# Substitutions in a minibinder against an HK97 gp10 family phage protein

The target, an HK97 gp10 family phage protein from Peptoniphilaceae: MAIRVDIKGLDDSLKKLKDLPHIFDEELSKAMNDEGLDWRDDVRANTPVDTGDLRRSWVFAGVEKSGFIFEMDLSNNLEYADYVEYGHRQEPGRFVPAIGKRLKANYVSGYYMLRDGTNRLEESLPKSLEEAIAIARSRLND

The starting design, a minibinder of 69 residues: DREVRLPSTPEELEISRFLKGSIRHLERLLRRAERDGDAERAAHARRRLDRLQRAYIDKFGLPAEEADQ

This is the structural model for those sequences.
């Protein structure tokens, strides 16, 4: 999952700048990185326990920037990660020895740990970046 | 040792108002997360709150709550 933010959309005073001052770059990167680490920890905590390799395999790639665009990524490269996230189809009537029953549905529901964690990030990330802008403004000059 | 520098210019007043407003908002979020026993939300709110409080003190020389009326 990639998250991309154009910070000119967050603060009108930035729209007139040609280049982003280093202190804004510093504060925004720090705030976004902290949000990204919290995002990873959230997704990890909601990943099913009996898939311990899956839980450990979440990778936060850090924050990358280009001009006024800040990006980060949270991913999992285990081949079954999508099946756990989105669910998967099963043959109807397949016997499951662990529960002694035949499946009646041809679909197993997903956990949606990445989607749910991303929804929570969407609540906090814009506010955290606005906080970082204000902090940068407080440091920029007297 | 830190010198107090109360906000006086229009820009400083705007920064002070925004930082104090954000601090109050995060204090409410922190109290809610603590009441709910949500340790992850509480820790997240605390980190954001600490950064804002530090920035306020660094800029103005006193805690935001002492400058707030």
């Amino acid at each position: 999952m990639a998250i991309r933010v154009d910070i000119k959309g967050l603060d009108d005073s930035l729209k007139k700048l040609k280049d982003l001052p280093h202190i804004f770059d510093e504060e925004l990167s720090k705030a976004m990185n902290d949000e990204g680490l919290d995002w990873r920890d959230d997704v990890r905590a909601n990943t099913p326990v009996d898939t311990g390799d899956l839980r450990r395999s979440w990778v936060f790639a850090g924050v990358e920037k280009s001009g006024f665009i800040f990006e980060m990524d949270l991913s999992n490269n285990l081949e079954y990660a999508d099946y756990v996230e989105y669910g998967h189809r099963q043959e109807p009537g397949r016997f499951v020895p662990a529960i002694g029953k035949r499946l009646k549905a041809n679909y197993v529901s997903g956990y949606y740990m990445l989607r749910d964690g991303t929804n929570r990030l969407e609540e906090s990330l814009p506010k955290s970046l606005e906080e970082a802008i204000a902090i940068a403004r407080s440091r920029l000059n007297d | 040792d830190r010198e107090v520098r109360l906000p006086s210019t229009p820009e400083e007043l705007e920064i002070s108002r925004f930082l104090k407003g954000s601090i109050r908002h995060l204090e409410r979020l922190l109290r809610r997360a603590e009441r709910d026993g949500d340790a992850e939300r509480a820790a997240h709110a605390r980190r954001r709150l600490d950064r804002l409080q530090r920035a306020y003190i660094d800029k103005f020389g006193l805690p935001a709550e002492e400058a707030d009326q």

The site was largely helical, with a small nonpolar patch, Ala134 and Ile135, bordered by Glu130, Glu131, Arg137 and Ser138. A second stretch of the target supplied the acidic residues Glu27, Asp34, Glu35, Asp38 and Asp42. All structures and outcomes described here were computed from a model and, though plausible, have not been verified by experiment.

The starting binder presented two helices to this surface. On helix 1, Glu14, Ile15 and Phe18 met the target between Glu130 and Ser138. On helix 2, His44, Arg47 and Arg51 faced the acidic stretch, while Arg48, Leu52, Ala55 and Lys59 followed the target from Ser128 to Asp142. Each round made one substitution in the best design so far, called the template, and was judged against it.

1. Changing glutamate 12 to tryptophan was predicted to be severely damaging. This helix 1 glutamate had only grazed the target's Asp142, yet the variant could not be placed on the target with confidence. So slight a contact does not explain the loss, although a bulky indole may have been hard to accommodate at the polar edge of the site.

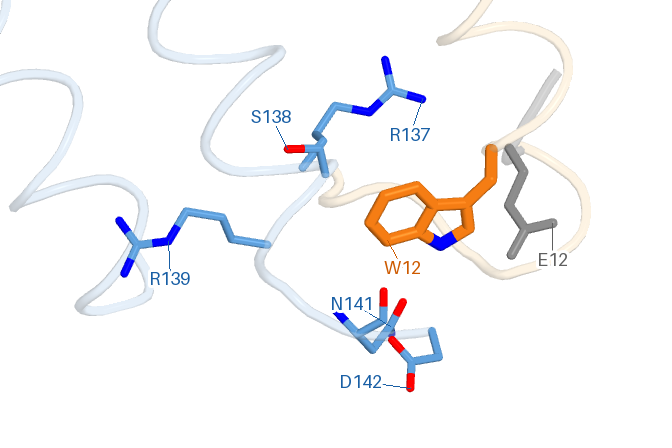
Glutamate 12 to tryptophan, laid onto the template's pose, with the old side chain in gray, the new one in orange and target residues Arg137, Ser138, Arg139, Asn141 and Asp142 in blue. The close-ups each come from a single predicted structure, whose polar contacts are dashed; a bond that most other predictions lack is treated as absent in the text.

2. The substitution of leucine 26 to phenylalanine was far inferior by the score. Leu26, on helix 1, had made only marginal contact with the target's Glu131, and no reliable complex emerged for the variant. The rigid ring may have disturbed the binder's own packing, but the interface contacts offered no clear cause.

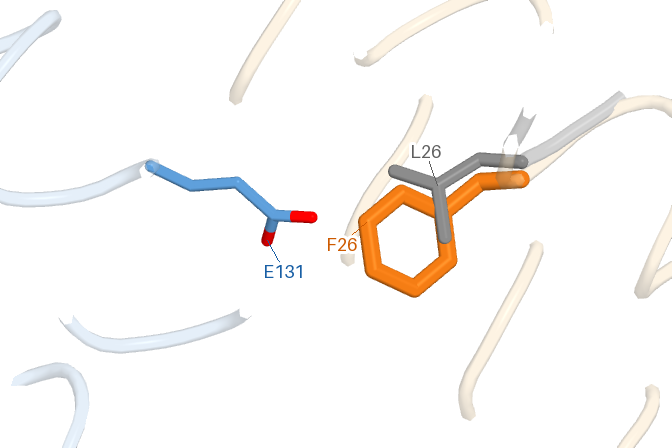
Leucine 26 to phenylalanine, superimposed on the template's pose beside target Glu131.

3. Arginine 51 to proline was computed to be highly unfavorable. The arginine had formed a salt bridge with the target's Glu27 and rested against its Lys30 and Ala31, whereas the variant had no dependable binding position. Proline lacks a backbone amide hydrogen and probably distorted helix 2, which carried much of the interface.

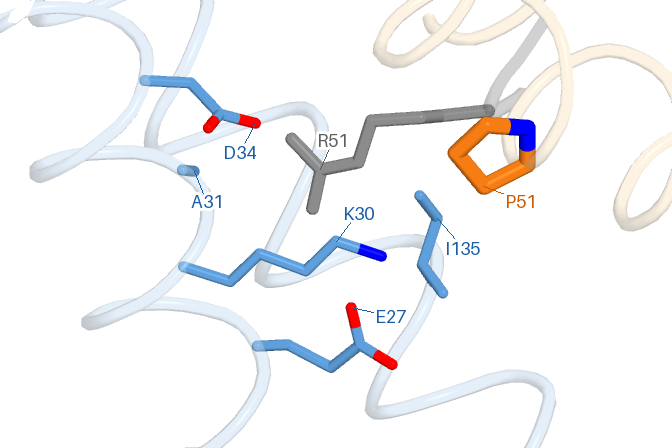
Arginine 51 to proline, with target Glu27, Lys30, Ala31, Asp34 and Ile135.

4. This round changed glutamate 14 to valine, which was predicted to be very damaging. The helix 1 carboxylate had paired with the target's Arg137, and with valine in its place the binder's orientation became uncertain. Valine cannot form a salt bridge, and its branched beta carbon suits helices poorly, so either property could have been responsible.

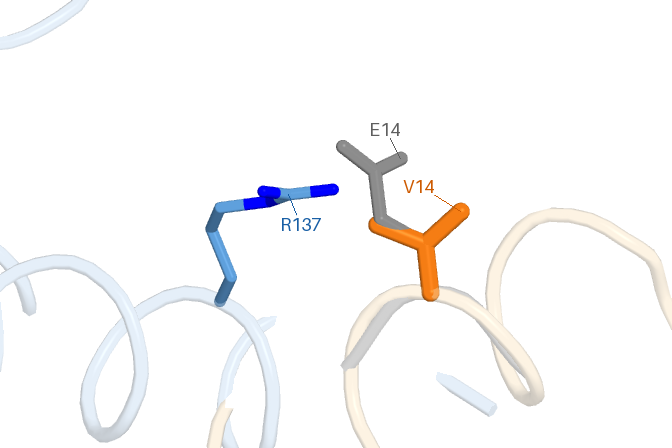
Glutamate 14 to valine, laid onto the template's pose near target Arg137.

5. By the score, leucine 52 to tyrosine was greatly inferior. From helix 2, the leucine had nestled against the target's Glu131 and Ile135, but the model found no convincing arrangement for the tyrosine variant. A space that suited a compact aliphatic group probably could not admit a long ring with a polar tip.

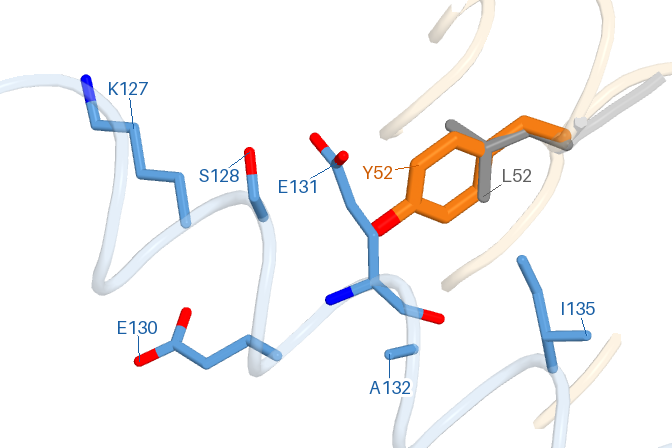
Leucine 52 to tyrosine, overlaid on the template's pose among target residues including Ser128, Glu131, Ala132 and Ile135.

6. Leucine 52 to arginine was computed to be strongly unfavorable. The leucine's packing against target Glu131 and Ile135 gave way to a poorly defined complex. Although arginine might in principle have paired with Glu131, this result and that for tyrosine suggested that the position needed a nonpolar side chain of moderate size.

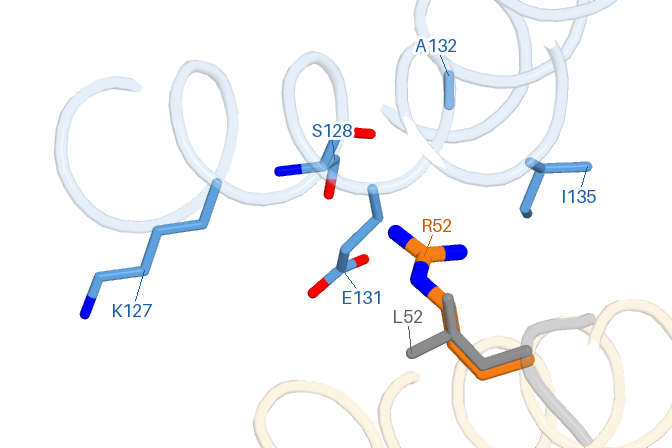
Leucine 52 to arginine, overlaid on the template's pose with target Lys127, Ser128, Glu131, Ala132 and Ile135.

7. Converting arginine 51 to glutamate was predicted to be severely damaging. The side chain that had paired with the target's Glu27 now carried the same charge as that partner, and no trustworthy pose was obtained. Repulsion from the target's acidic stretch was a plausible cause. The starting design remained the template.

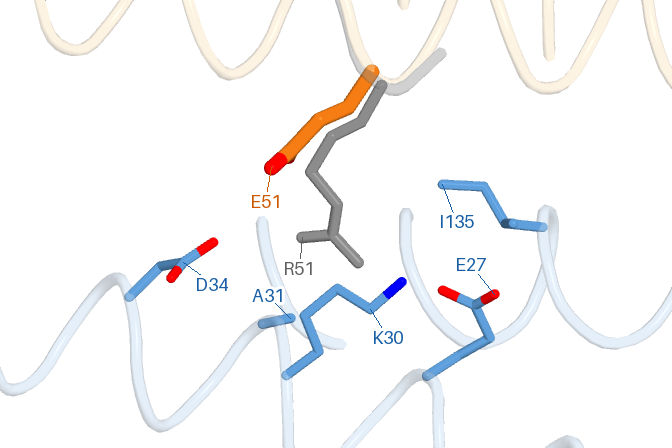
Arginine 51 to glutamate, laid onto the template's pose with target Glu27, Lys30, Ala31, Asp34 and Ile135.

8. Serine 22 to phenylalanine was computed to be favorable, and the variant became the template. The helix 1 serine had scarcely reached the target's Glu131, whereas the ring lay across Glu130, Glu131 and Ala134. Neighboring binder residues adjusted: Leu19 settled onto target Ala134, Phe18 left target Glu130 and Ala134, and Ile15 lost its packing against target Arg137. The gain could have come from the new packing, or simply from replacing a polar residue that stabilizes helices poorly.

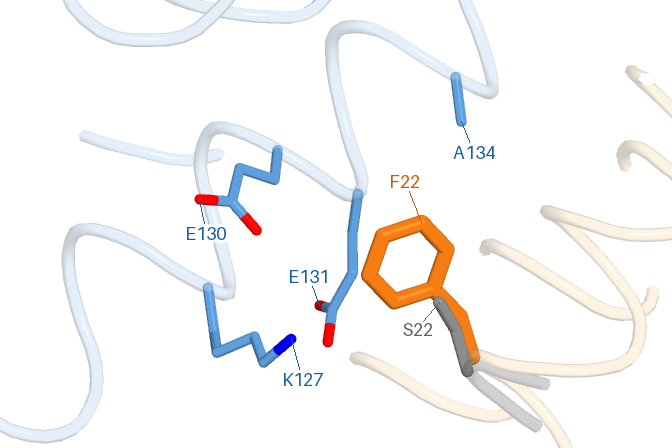
Serine 22 to phenylalanine, with target Lys127, Glu130, Glu131 and Ala134.

9. Leucine 52 to tyrosine, repeated on the template containing Phe22, was again far inferior by the score. The leucine had still rested on the target's Glu131 and Ile135, and its replacement once more left the complex unresolved. The change on helix 1 had apparently done nothing to make room for a larger residue here.

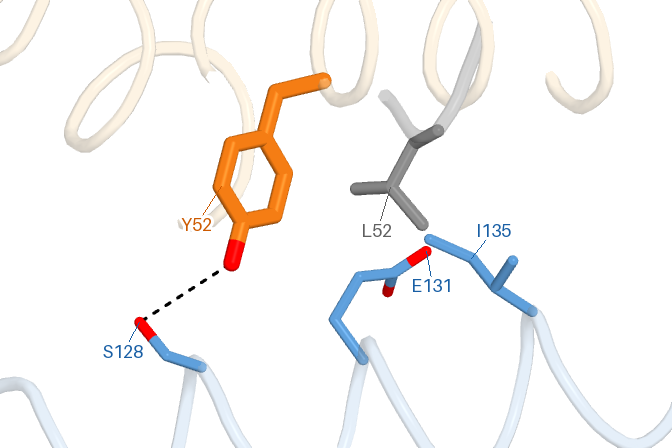
Leucine 52 to tyrosine, with target Ser128, Glu131 and Ile135.

10. Changing phenylalanine 18 to leucine was predicted to be highly advantageous, and the substitution was carried forward. Both side chains only brushed the target's Arg137, and the binder's Lys59 lost its salt bridge to target Asp142, so the contacts do not account for the gain. One possibility is that Phe18 had become superfluous bulk once Phe22, a turn along helix 1, took over its packing partners, and that leucine fitted more easily.

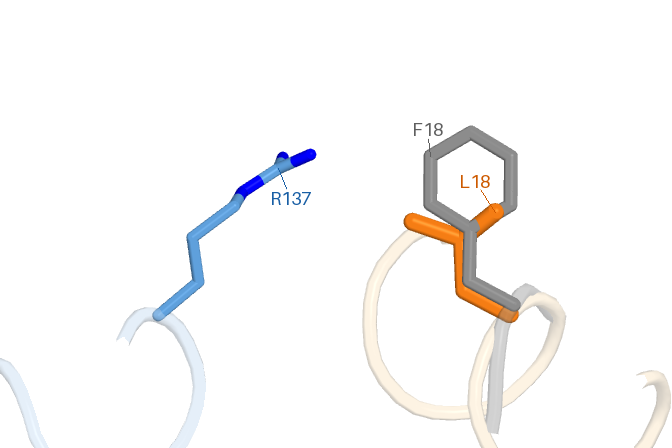
Phenylalanine 18 to leucine, beside target Arg137.

11. Glutamate 40 to arginine was superior by the score and entered the template. The helix 2 glutamate had held a negative charge close to the target's Asp42. Arginine instead formed salt bridges with target Asp38 and Asp42 and lay against Asp41 and Asp42, although it also approached the positive Arg120. The binder's Arg47 moved its salt bridge from target Asp38 to Asp34, while its His44 and Arg51 lost packing against target Glu35 and Ile135, respectively. Turning repulsion into attraction probably outweighed these costs.

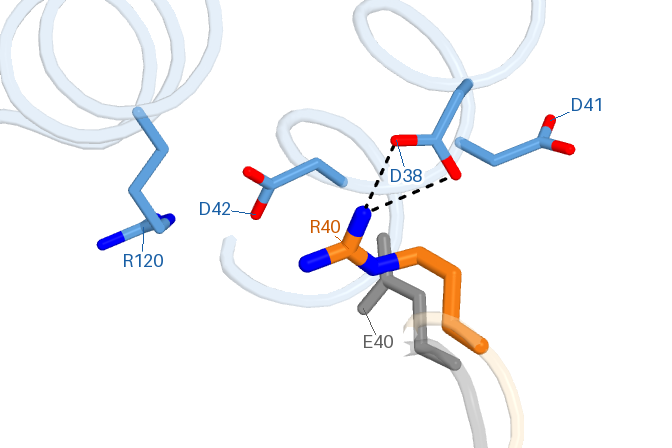
Glutamate 40 to arginine, with target Asp38, Asp41, Asp42 and Arg120.

12. Alanine 55 to glutamate was predicted to be tolerated, without benefit, and was not retained. Like the helix 2 alanine, glutamate rested on the target's Ile135, and it added packing and a hydrogen bond to Ser138. The binder's Ile15 and Lys59 gained contacts with target Asn141, while Ile15 gave up a contact it had regained with target Arg137. The cost of partly shielding a carboxylate from water may have cancelled the additions.

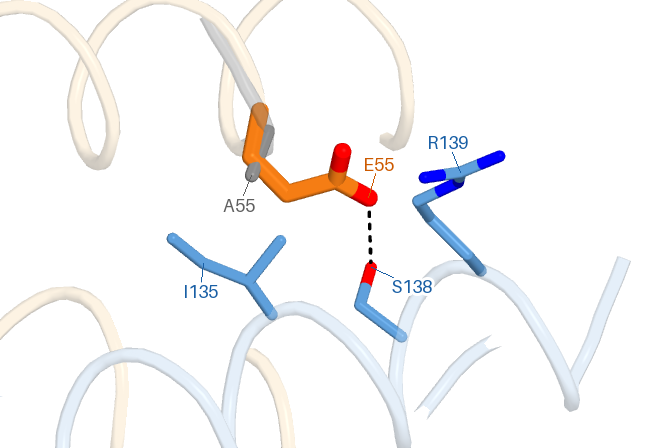
Alanine 55 to glutamate, with target Ile135, Ser138 and Arg139.

13. The substitution of histidine 25 to tyrosine was computed to be neutral, leaving the template unchanged. The histidine on helix 1 had hardly met the target's Lys127, whereas tyrosine leaned against it. Contact with a flexible, probably exposed lysine seemed to be worth little.

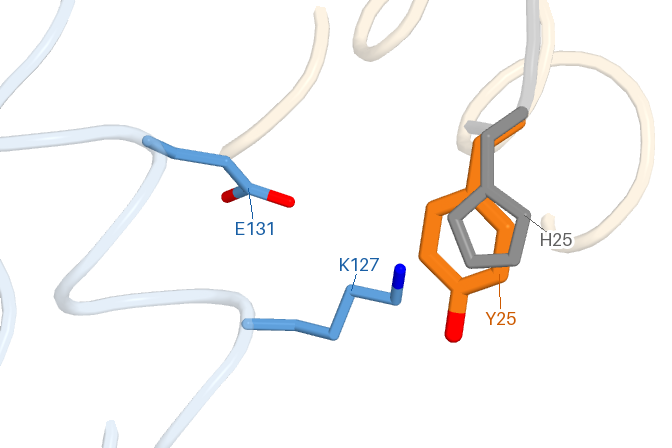
Histidine 25 to tyrosine, with target Lys127 and Glu131.

14. Leucine 19 to glutamine was computed to be unfavorable and was discarded. The helix 1 leucine had covered the target's Ala134, but glutamine only skimmed Ala134, Ile135 and Ser138. The binder's Ile15 shifted from target Arg137 to Asn141, and its Lys59 lost packing against target Ser138. A polar amide was presumably a poorer cover for the nonpolar patch.

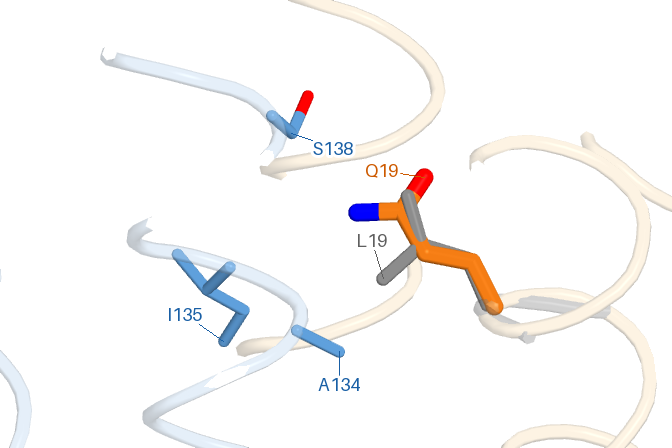
Leucine 19 to glutamine, with target Ala134, Ile135 and Ser138.

15. Arginine 51 to leucine was about equal to the template by the score and was not adopted. By this stage the arginine made only glancing contacts with the target's Lys30, Ala31, Asp34 and Ile135, and leucine kept just a light touch on Ile135. A positive charge was thus dispensable in this template. The results of rounds 3 and 7 may have reflected helix disruption and repulsion more than the loss of arginine, although those rounds used an earlier template.

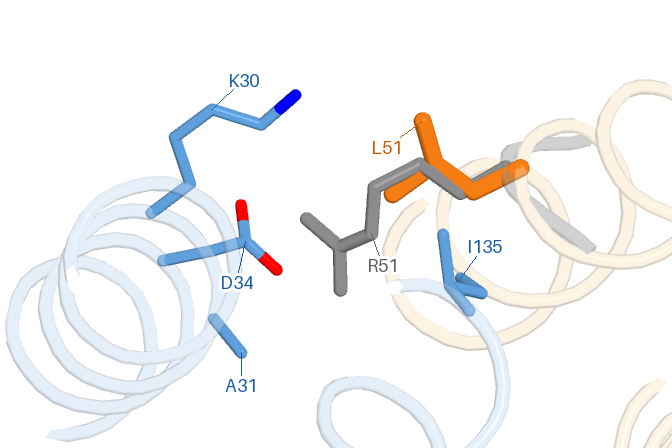
Arginine 51 to leucine, with target Lys30, Ala31, Asp34 and Ile135.

16. Changing phenylalanine 22 to alanine was predicted to be tolerated, with little change either way, and Phe22 stayed. The ring had spanned the target's Glu130, Glu131 and Ala134, while alanine only just reached Glu131. The aromatic packing was therefore not essential with Leu18 and Arg40 present. Alanine and phenylalanine are both less polar than serine, and alanine strongly favors helices, which may reconcile this result with round 8.

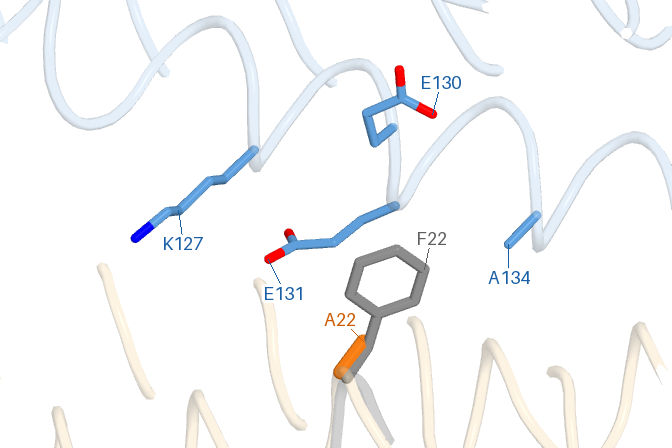
Phenylalanine 22 to alanine, with target Lys127, Glu130, Glu131 and Ala134.

17. Histidine 44 to asparagine was computed to make no appreciable difference, so the template was kept. Asparagine preserved the histidine's hydrogen bonds from helix 2 to the target's Glu35 and Asp38, though not its packing against Asp38. New salt bridges joined binder Arg41 to target Glu123 and binder Arg47 to target Glu35 and Asp38. Meanwhile, binder Arg40 lost its bridge to target Asp38 and its packing against Asp41, but drew away from Arg120. The polar network appeared able to exchange partners at little net cost.

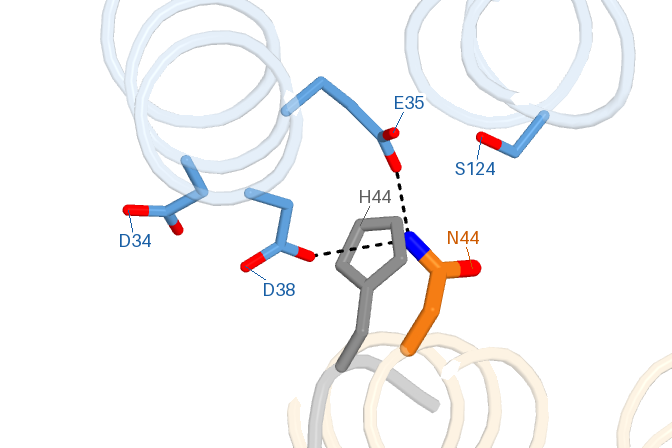
Histidine 44 to asparagine, with target Asp34, Glu35, Asp38 and Ser124.

The best design overall was the template established in round 11, which combined serine 22 to phenylalanine, phenylalanine 18 to leucine and glutamate 40 to arginine. It was far superior to the starting design by the score, and its interface was predicted with confidence.

Its sequence: DREVRLPSTPEELEISRLLKGFIRHLERLLRRAERDGDARRAAHARRRLDRLQRAYIDKFGLPAEEADQ

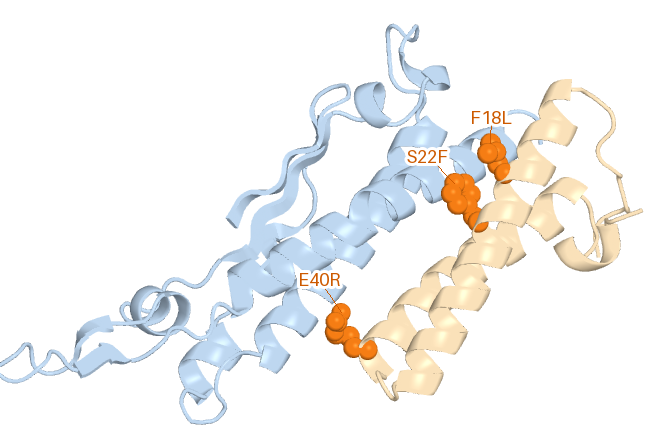
The whole final complex, with the target in pale blue, the binder in pale orange and the side chains that differ from the start as orange spheres.

Against this target, the predictions favored aliphatic side chains of moderate size over the nonpolar patch: binder Leu52 on target Glu131 and Ile135, and binder Leu19 on target Ala134, flanked by the binder's Ile15 and Ala55. Leucine was much preferred to phenylalanine at binder position 18 when Phe22 was present. Position 22 itself ultimately accepted either phenylalanine or alanine.

Around that core, the predictions favored complementary charges and hydrogen bonds. The binder's Arg40 and Arg47 met the target's Asp34, Asp38 and Asp42, and either histidine or asparagine at position 44 served target Glu35 and Asp38. Binder Arg48 engaged target Ser128 and Glu131, and binder Lys59 engaged the backbone of target Ser138 and Asn141, although neither position was varied. A helix 1 glutamate paired with target Arg137, Glu14 at the start and Glu11 in the final design.

The predictions disfavored tyrosine or arginine at binder position 52, glutamine at 19, proline at 51, and glutamate facing the acidic stretch from 40 or 51. Tryptophan at 12, valine at 14 and phenylalanine at 26 were also computed to be highly unfavorable in the starting design, while extra contacts from positions 25 and 55 brought no predicted advantage.